Mutational analysis of an antibody Fv against a RadC-like JAB domain protein

The target is a RadC-like JAB domain-containing protein from Sphingobium, or possibly one domain of it: MAKLDLLILDAAWRPRDRVPLVDDWRAVIGRLLALDGRWLALHQQRLGDAPALPHPADIAVTRALTRRLHPLDMRLADHMIEAGETRFSFRAAGLL

The starting binder is an antibody Fv: VH: EVQLVQSGAEVKKPGESLKISCKASGYTFTYHNMGWVRQMPGKGLEWMGIIVPSLSLTRYSPSFQGQVTISADKSISTAYLQWSSLKASDTAMYYCARQGQGGTYYEYWGQGTLVTVSS VL: DIQMTQSPSSLSASVGDRVTITCQASQDIKMSLNWYQQKPGKAPKLLIYDADKLQTGVPSRFSGSGSGTDFTLTISSLQPEDIATYYCQQFFPGSPSTFGQGTKVEIK

Here is the predicted structure of the unmutated complex.
Amino acid sequence: MAKLDLLILDAAWRPRDRVPLVDDWRAVIGRLLALDGRWLALHQQRLGDAPALPHPADIAVTRALTRRLHPLDMRLADHMIEAGETRFSFRAAGLL
Amino acid sequence: EVQLVQSGAEVKKPGESLKISCKASGYTFTYHNMGWVRQMPGKGLEWMGIIVPSLSLTRYSPSFQGQVTISADKSISTAYLQWSSLKASDTAMYYCARQGQGGTYYEYWGQGTLVTVSS
Amino acid sequence: DIQMTQSPSSLSASVGDRVTITCQASQDIKMSLNWYQQKPGKAPKLLIYDADKLQTGVPSRFSGSGSGTDFTLTISSLQPEDIATYYCQQFFPGSPSTFGQGTKVEIK
Repeated sequence: MAKLDLLILDAAWRPRDRVPLVDDWRAVIGRLLALDGRWLALHQQRLGDAPALPHPADIAVTRALTRRLHPLDMRLADHMIEAGETRFSFRAAGLL
Repeated sequence: EVQLVQSGAEVKKPGESLKISCKASGYTFTYHNMGWVRQMPGKGLEWMGIIVPSLSLTRYSPSFQGQVTISADKSISTAYLQWSSLKASDTAMYYCARQGQGGTYYEYWGQGTLVTVSS
Repeated sequence: DIQMTQSPSSLSASVGDRVTITCQASQDIKMSLNWYQQKPGKAPKLLIYDADKLQTGVPSRFSGSGSGTDFTLTISSLQPEDIATYYCQQFFPGSPSTFGQGTKVEIK
């Protein structure tokens, strides 16, 4: 079980807005365009005892999201997975 | 206490193969990425690549793509750097380094493995 | 690739001096920059991460600043044990990580 949010980043890459990543992509796009973000981060909060290690599905989500954002001139700065006290960064791993 | 212990110094001839190791302890091996860094004699640091042990997934600097193999054995918490055919220009100190969790920085470093390749 | 250029290549300073080392990126890398210290014959040691965050256990005389393309490592009062070579490293997404060429710091 995971909660996915898109964070809108300011010029210093600090989060300034948060948009839930829901199945309705048109609604998500509407929120992103209204907030005028160019750099985003995908925040994945994982529930339960599993560590913050990426699964193939997480990699697929990031790839799909990157493809959907490209026509909007938007980019992912990171995909961060959090689970308890563990964290994983796609940026740190070279997966972005 | 986190420790990265590298295999001992190697003296090799051009054309020989070599696999050097970096054994990790004091943490859960699959929770952190491991990088490899080259330092040629009297020169600076060069990032060679990184492995994500949980996925056995590697990324290489373009300068090292196809020149070396980075791998890991999760069952013994060990990362490896390997050449199929050494060149004299491979003479260098090689470091393994562990990333901070969720961070891009290398917070723990091995002691280094000196590889000397000469005829 | 993102190239990192350090200045100066070397410097000599007296104990107690303020030392400034710069690192310039070939493109905007935001705050994606780390600083390392390597003493002679030793492995590198992390000093500063994310441009301005001091690593645990590093003396407070070390500080980092800058963003975008221009970054600075400052040693507020140089000590004898600070004889080392200092390296910056970028880890901006979409590019392989790269180090600067290093700045050697010596005591006069």

Numbering is sequential along each chain. Binder residues carry the prefix VH or VL, and unprefixed residues belong to the target. The site centres on the target's C-terminal stretch: a strand from Thr86 to Ser89, a helical segment from Arg91 to Ala93, and a tail of Gly94, Leu95 and Leu96. Pro51, Leu53 and Pro54 flank it on the VH side, and Trp13, Trp39 and Ala77 on the VL side.

All structures and binding changes are computed, not measured in the laboratory. Each trial mutates the best design so far, termed the parent sequence.

Trial 1. VH G103M replaces a CDR-H3 glycine that only grazes Ala92. The mutation is predicted to be beneficial, and the variant becomes the parent sequence. The methionine makes only marginal contact with Arg87 and Ala92, while VL Phe91 loses its packing on Ala92. These contacts do not explain the gain.

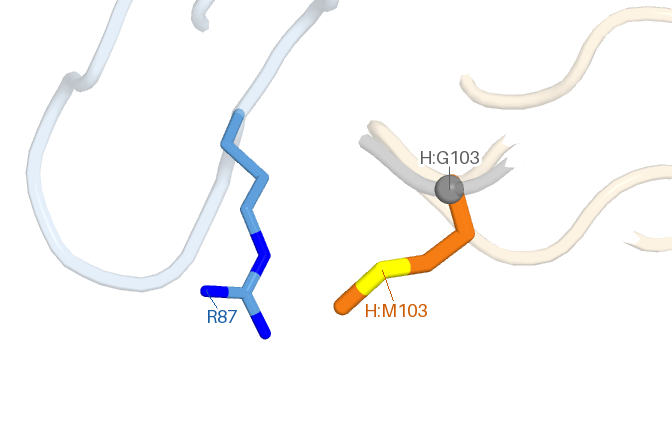
VH G103M beside Arg87, with the old side chain in gray, the new one in orange and the target in blue. In every panel, a dashed line is a polar contact in that particular model; the discussion ignores those that don't recur across predictions.

Trial 2. VH T104D alters a CDR-H3 threonine that packs against Ala92. The variant is predicted to perform on par with the parent sequence and is not kept. The aspartate packs on Arg91 and Ala92 and forms a salt bridge with Arg91, and VL Phe91 gains contacts with both. The cost of stripping water from the charged groups may offset their attraction.

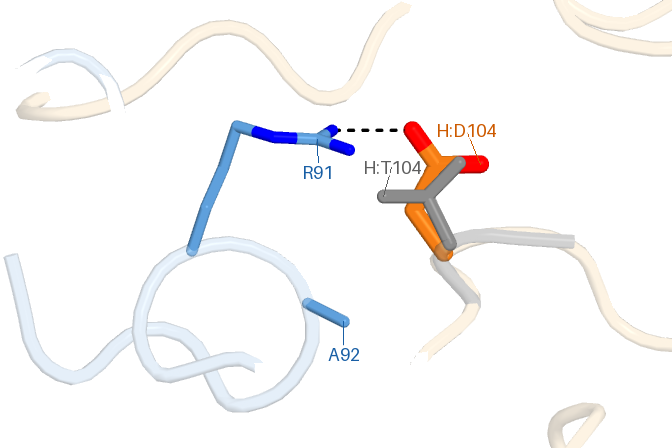
VH T104D with Arg91 and Ala92.

Trial 3. VH S54G+Q101L changes a CDR-H2 serine resting on Leu53 and a CDR-H3 glutamine resting on Thr86. Together they are expected to tighten binding, and both are carried forward. VH Leu101 packs on Thr86 and Arg87, and its backbone hydrogen-bonds to Arg87. VH Gly54 and VH Tyr31 lose packing on Leu53, while VH Leu55 reaches Phe88 and VL Met31 reaches Ala12. A closer fit along the strand may help, but neither mutation can be credited alone.

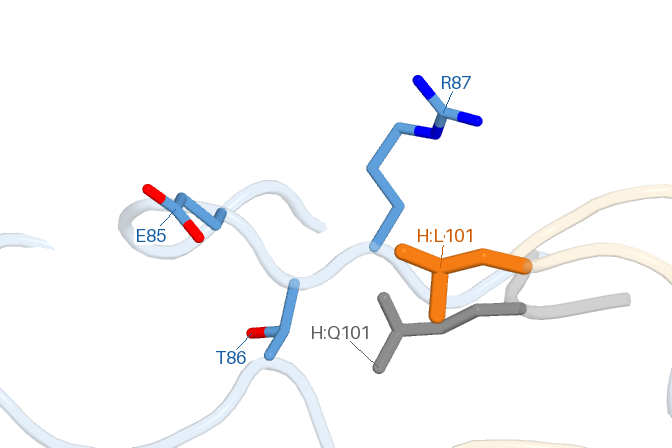
VH Q101L with Glu85, Thr86 and Arg87.

Trial 4. VH L57F + VL P93T replaces a CDR-H2 leucine lying on Leu95 and a CDR-L3 proline packed against Trp13, Ala77, Arg91 and Leu96. The predicted effect is favourable, and this variant becomes the parent sequence. VH Phe57 covers both Gly94 and Leu95. VL Thr93 gives up Trp13 but packs on Ala77 and Leu96, and hydrogen-bonds to Arg91 and the Ala77 backbone. The recently gained Phe88 and Ala12 contacts lapse. Broader cover of the tail, hydrogen bonds unavailable to proline, or both could account for the gain.

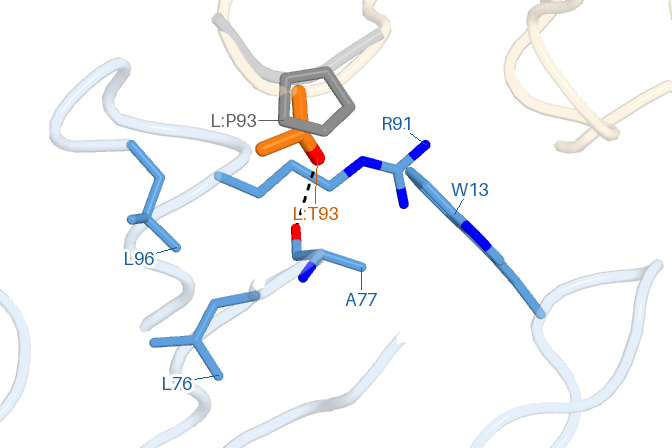
VL P93T with Trp13, Ala77, Arg91 and Leu96.

Trial 5. VH M103S + VL T93P removes the methionine that skims Arg87 and Ala92, and the threonine bonded to Ala77 and Arg91. The variant is predicted to perform worse than the parent sequence and is discarded. VH Ser103 is as peripheral as the methionine. VL Pro93 regains Trp13 but forms neither hydrogen bond, and VL Ser32 also loses its bond to Arg91. The missing bonds are a plausible cause, although the methionine may matter too.

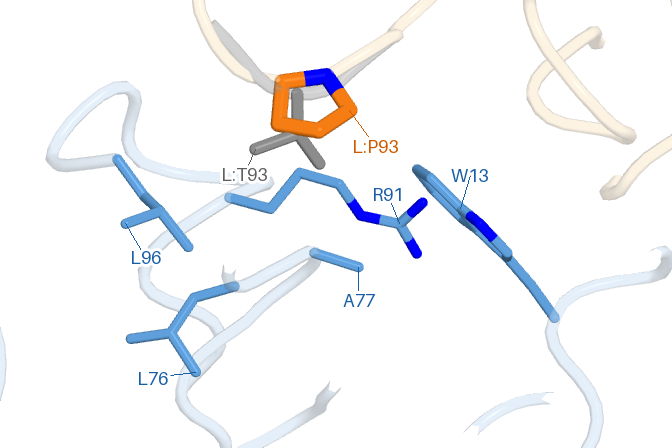
VL T93P with Trp13, Ala77, Arg91 and Leu96.

Trial 6. VH G54H + VL T93A changes the glycine just touching Leu53 and the threonine held between Ala77, Arg91 and Leu96. Modelled binding weakens, and the parent sequence stands. VH His54 packs on Leu53 and Pro54 and hydrogen-bonds to the Pro54 backbone, while VH Tyr31 and VH Leu55 also gain contacts. VL Ala93 packs on Ala77 and Arg91 but loses Leu96 and both hydrogen bonds. Either the VH additions fail to repay this loss, or the histidine carries a cost of its own.

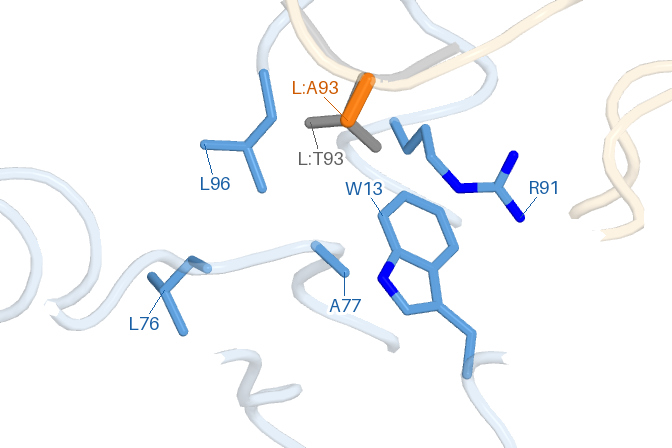
VL T93A with Ala77, Arg91 and Leu96.

Trial 7. VH M103E places an acid where methionine lightly touches Arg87 and Ala92. The mutation is predicted to be inconsequential and is not adopted. The glutamate forms a salt bridge with Arg87, and VH Asn33 now packs on Ala93. As in trial 2, pairing with a target arginine brings no net predicted benefit, perhaps because water already serves these charges well.

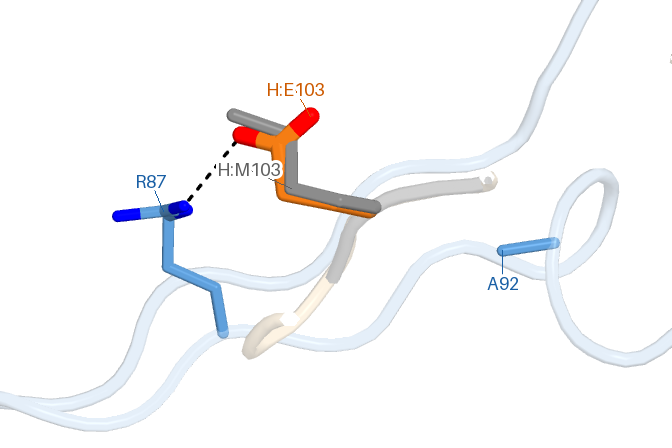
VH M103E with Arg87 and Ala92.

Trial 8. VH L55I+L101N replaces one leucine packed on Pro54 and another that packs on Thr86 and bonds through its backbone to Arg87. Predicted performance matches that of the parent sequence, which is retained. VH Ile55 keeps the Pro54 contact, and VH Asn101 packs on Thr86 and Arg87 and hydrogen-bonds to the Arg87 backbone. Unless two effects cancel, VH position 101 does not require a hydrophobic side chain.

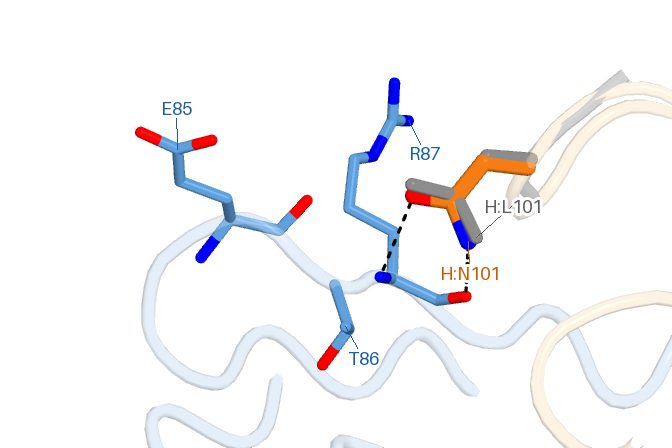
VH L101N with Glu85, Thr86 and Arg87.

Trial 9. VH Q99I + VL T93R changes a CDR-H3 glutamine that packs on Ala92 and bonds to its backbone, along with the threonine bonded to Ala77 and Arg91. The variant is expected to bind far less tightly and is rejected. VH Ile99 cannot make the glutamine's bond and scarcely reaches Ala92, although VH Asn33 now bonds there. VL Arg93 packs widely and bonds to the Leu76 backbone, but sits near the like charge of Arg75, and VL Phe92 loses Trp39. Repulsion, crowding and the loss of the original bonds may all contribute.

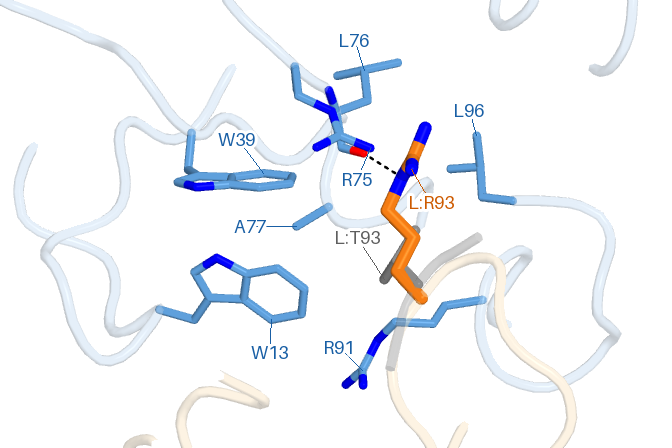
VL T93R with Trp13, Trp39, Arg75, Leu76 and Arg91.

Trial 10. VH N33F + VL T93S alters a CDR-H1 asparagine on the fringe of Phe88, Ala92 and Ala93, and the threonine that contacts Ala77, Arg91 and Leu96. The predicted effect is severely detrimental, and neither mutation is kept. No reliable bound arrangement emerges, so new contacts cannot be assigned. One possibility is that a phenyl ring does not fit so close to the target's helix.

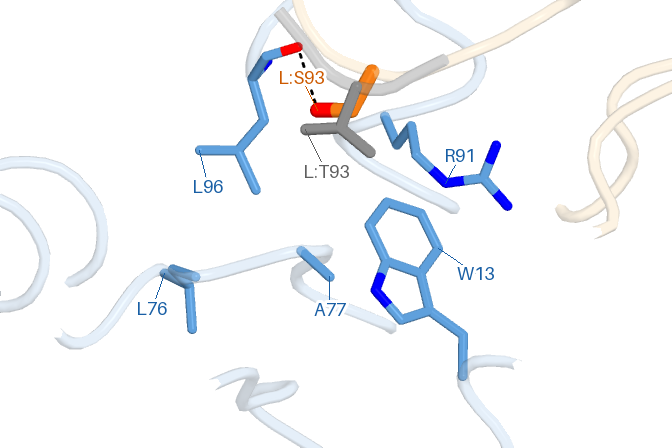
VL T93S with Ala77, Arg91 and Leu96.

Trial 11. VH F57L+G102S replaces the ring covering Gly94 and Leu95, and a CDR-H3 glycine in slight contact with Arg87, Phe88 and Ser89. The variant falls below the parent sequence in predicted performance and is set aside. VH Leu57 only brushes Leu95. VH Ser102 packs on Arg87 and Phe88 and hydrogen-bonds to Arg87, but VH Leu101 loses its backbone bond to that residue. One bond thus seems merely traded for another while the tail loses cover.

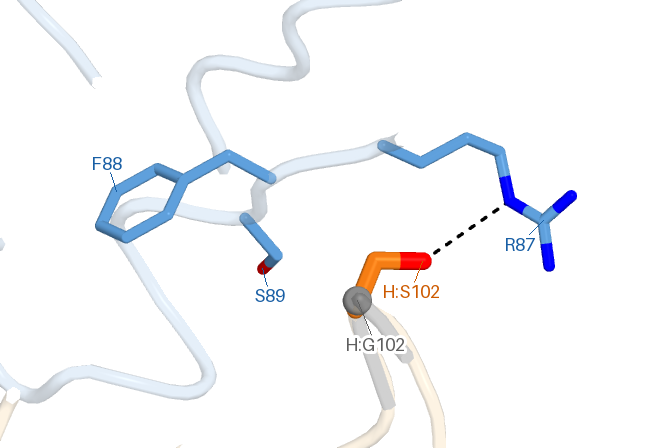
VH G102S with Arg87, Phe88 and Ser89.

Trial 12. VH F57N + VL F92P removes two aromatic rings, the first on Gly94 and Leu95 and the second, in CDR-L3, on Trp13 and Trp39. Predicted binding is much weaker, and the parent sequence is unchanged. VH Asn57 hardly touches Leu95, and VL Pro92 leaves both tryptophans, retaining only a slight contact with Arg91. Losing two hydrophobic patches at once probably explains the size of the fall, and proline may also reshape the loop.

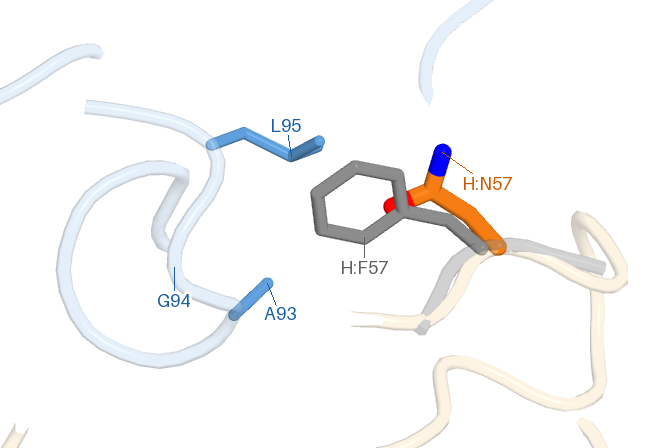
VH F57N with Ala93, Gly94 and Leu95.

Trial 13. VH F57M+L101F exchanges the phenylalanine on Gly94 and Leu95, and the leucine that engages Thr86 and Arg87. The pair is predicted to be detrimental and is dropped. VH Met57 packs on Leu95 but not Gly94. VH Phe101 packs on Thr86 and Arg87 without the backbone hydrogen bond. A flexible chain may cover the tail less well than a flat ring, and the bulkier residue may displace CDR-H3 from the strand.

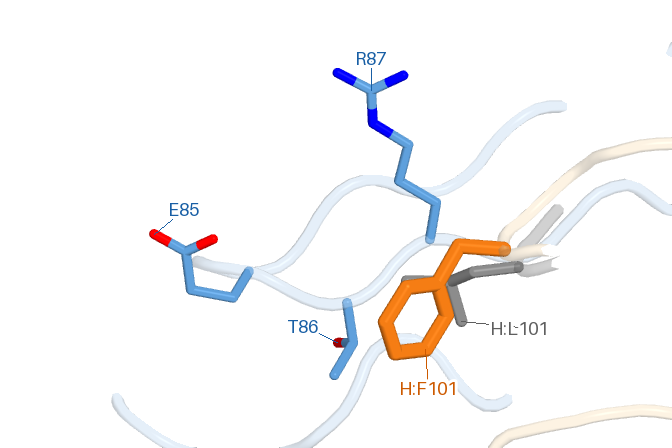
VH L101F with Glu85, Thr86 and Arg87.

Trial 14. VH R59E reverses the charge of a CDR-H2 arginine that packs on Gly94 and hydrogen-bonds to the backbones of Gly94 and Leu96. The variant is predicted to perform worse than the parent sequence and is not retained. The glutamate still packs on Gly94 but makes neither bond, and VL Thr93 loses its bond to Arg91. This single mutation suggests that the tail's backbone oxygens need a hydrogen-bond donor, which a carboxylate cannot supply.

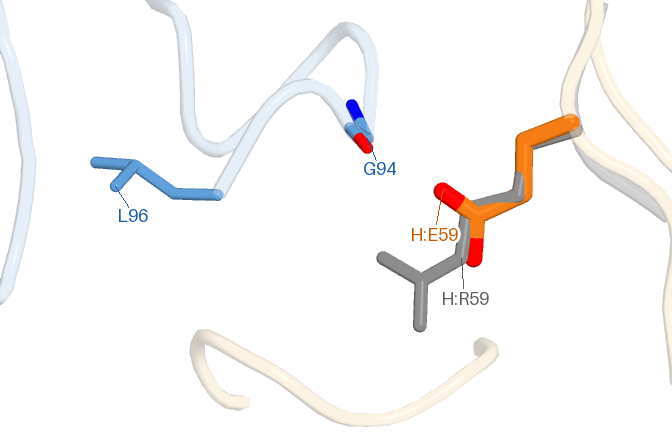
VH R59E with Gly94 and Leu96.

Trial 15. VH F57L + VL T93S shrinks the ring over Gly94 and Leu95 and the threonine set against Ala77, Arg91 and Leu96. Binding is expected to loosen, so the parent sequence stays. VH Leu57 packs only on Leu95, though VH Leu55 gains Phe88. VL Ser93 packs only on Arg91 and makes neither hydrogen bond, hinting that threonine's methyl group helps position its hydroxyl. The milder outcome here also points to VH N33F as the main problem in trial 10.

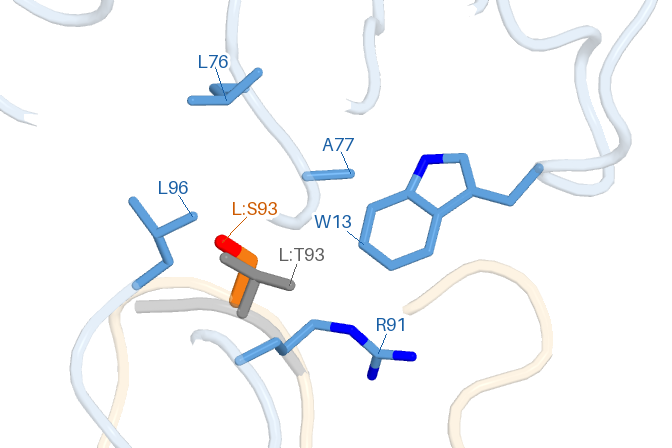
VL T93S with Trp13, Ala77, Arg91 and Leu96.

Trial 16. VH L101N + VL T93P replaces the leucine along Thr86 and Arg87 and the threonine bonded to Ala77 and Arg91. The predicted effect is unfavourable, and the variant is discarded. VH Asn101 bonds to the backbones of Glu85 and Arg87, whereas VL Pro93 packs on Trp13, Ala77 and Arg91 without hydrogen bonds. Because the asparagine was tolerated in trial 8, the proline is the likelier cause.

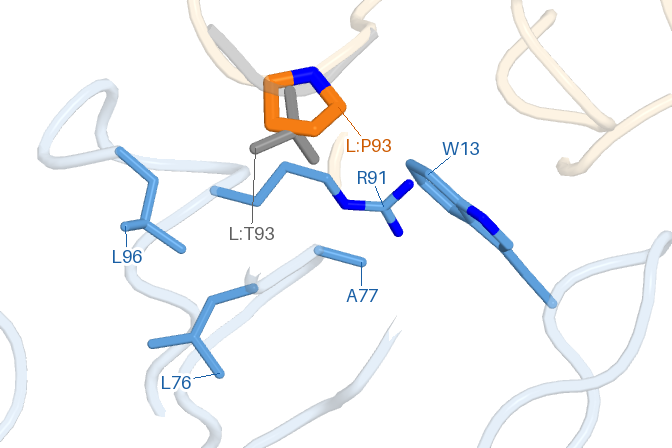
VL T93P with Trp13, Leu76, Ala77, Arg91 and Leu96.

The best design is that of trial 4, carrying VH S54G+L57F+Q101L+G103M and VL P93T. It is predicted to bind far better than the starting Fv, with a confidently modelled interface.

Its sequence is: VH: EVQLVQSGAEVKKPGESLKISCKASGYTFTYHNMGWVRQMPGKGLEWMGIIVPGLSFTRYSPSFQGQVTISADKSISTAYLQWSSLKASDTAMYYCARQGLGMTYYEYWGQGTLVTVSS VL: DIQMTQSPSSLSASVGDRVTITCQASQDIKMSLNWYQQKPGKAPKLLIYDADKLQTGVPSRFSGSGSGTDFTLTISSLQPEDIATYYCQQFFTGSPSTFGQGTKVEIK

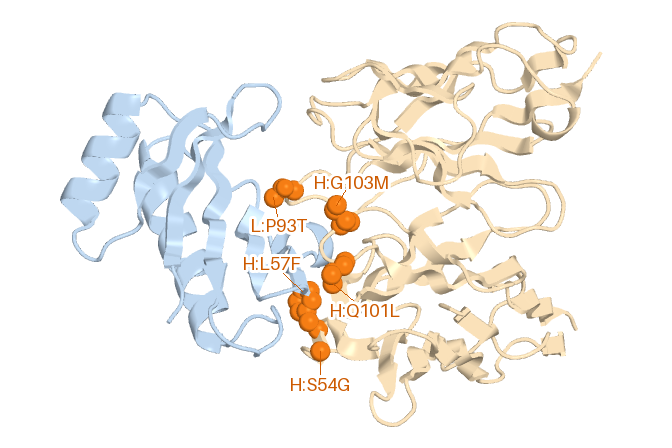
The final complex, with the target in pale blue, the binder in pale orange and side chains that differ from the start as orange spheres.

The predictions favour a binder that combines hydrogen bonds to the target's backbone with hydrophobic cover around its C-terminus. On the tail, they favour a cationic donor, VH Arg59, for Gly94 and Leu96, and an aromatic ring, VH Phe57, over Gly94 and Leu95. Around the helix, they favour the small, branched VL Thr93 bridging Ala77 and Arg91, VH Gln99 bonding to Ala92, and VL Phe92 against Trp13 and Trp39. Of these, only VH Arg59 was mutated alone, so the other preferences are inferred from paired changes.

Along the strand, VH position 101 appears to accept leucine or asparagine, both of which keep a hydrogen bond to Arg87. VH position 103 does better with methionine than glycine, for reasons the contacts leave unclear, and equally well with glutamate. Added salt bridges to Arg87 or Arg91 offer no predicted gain. The predictions disfavour an acid at VH position 59 and, less certainly, a positive charge near Arg75, bulky rings at VH positions 33 and 101, and the removal of either aromatic contact.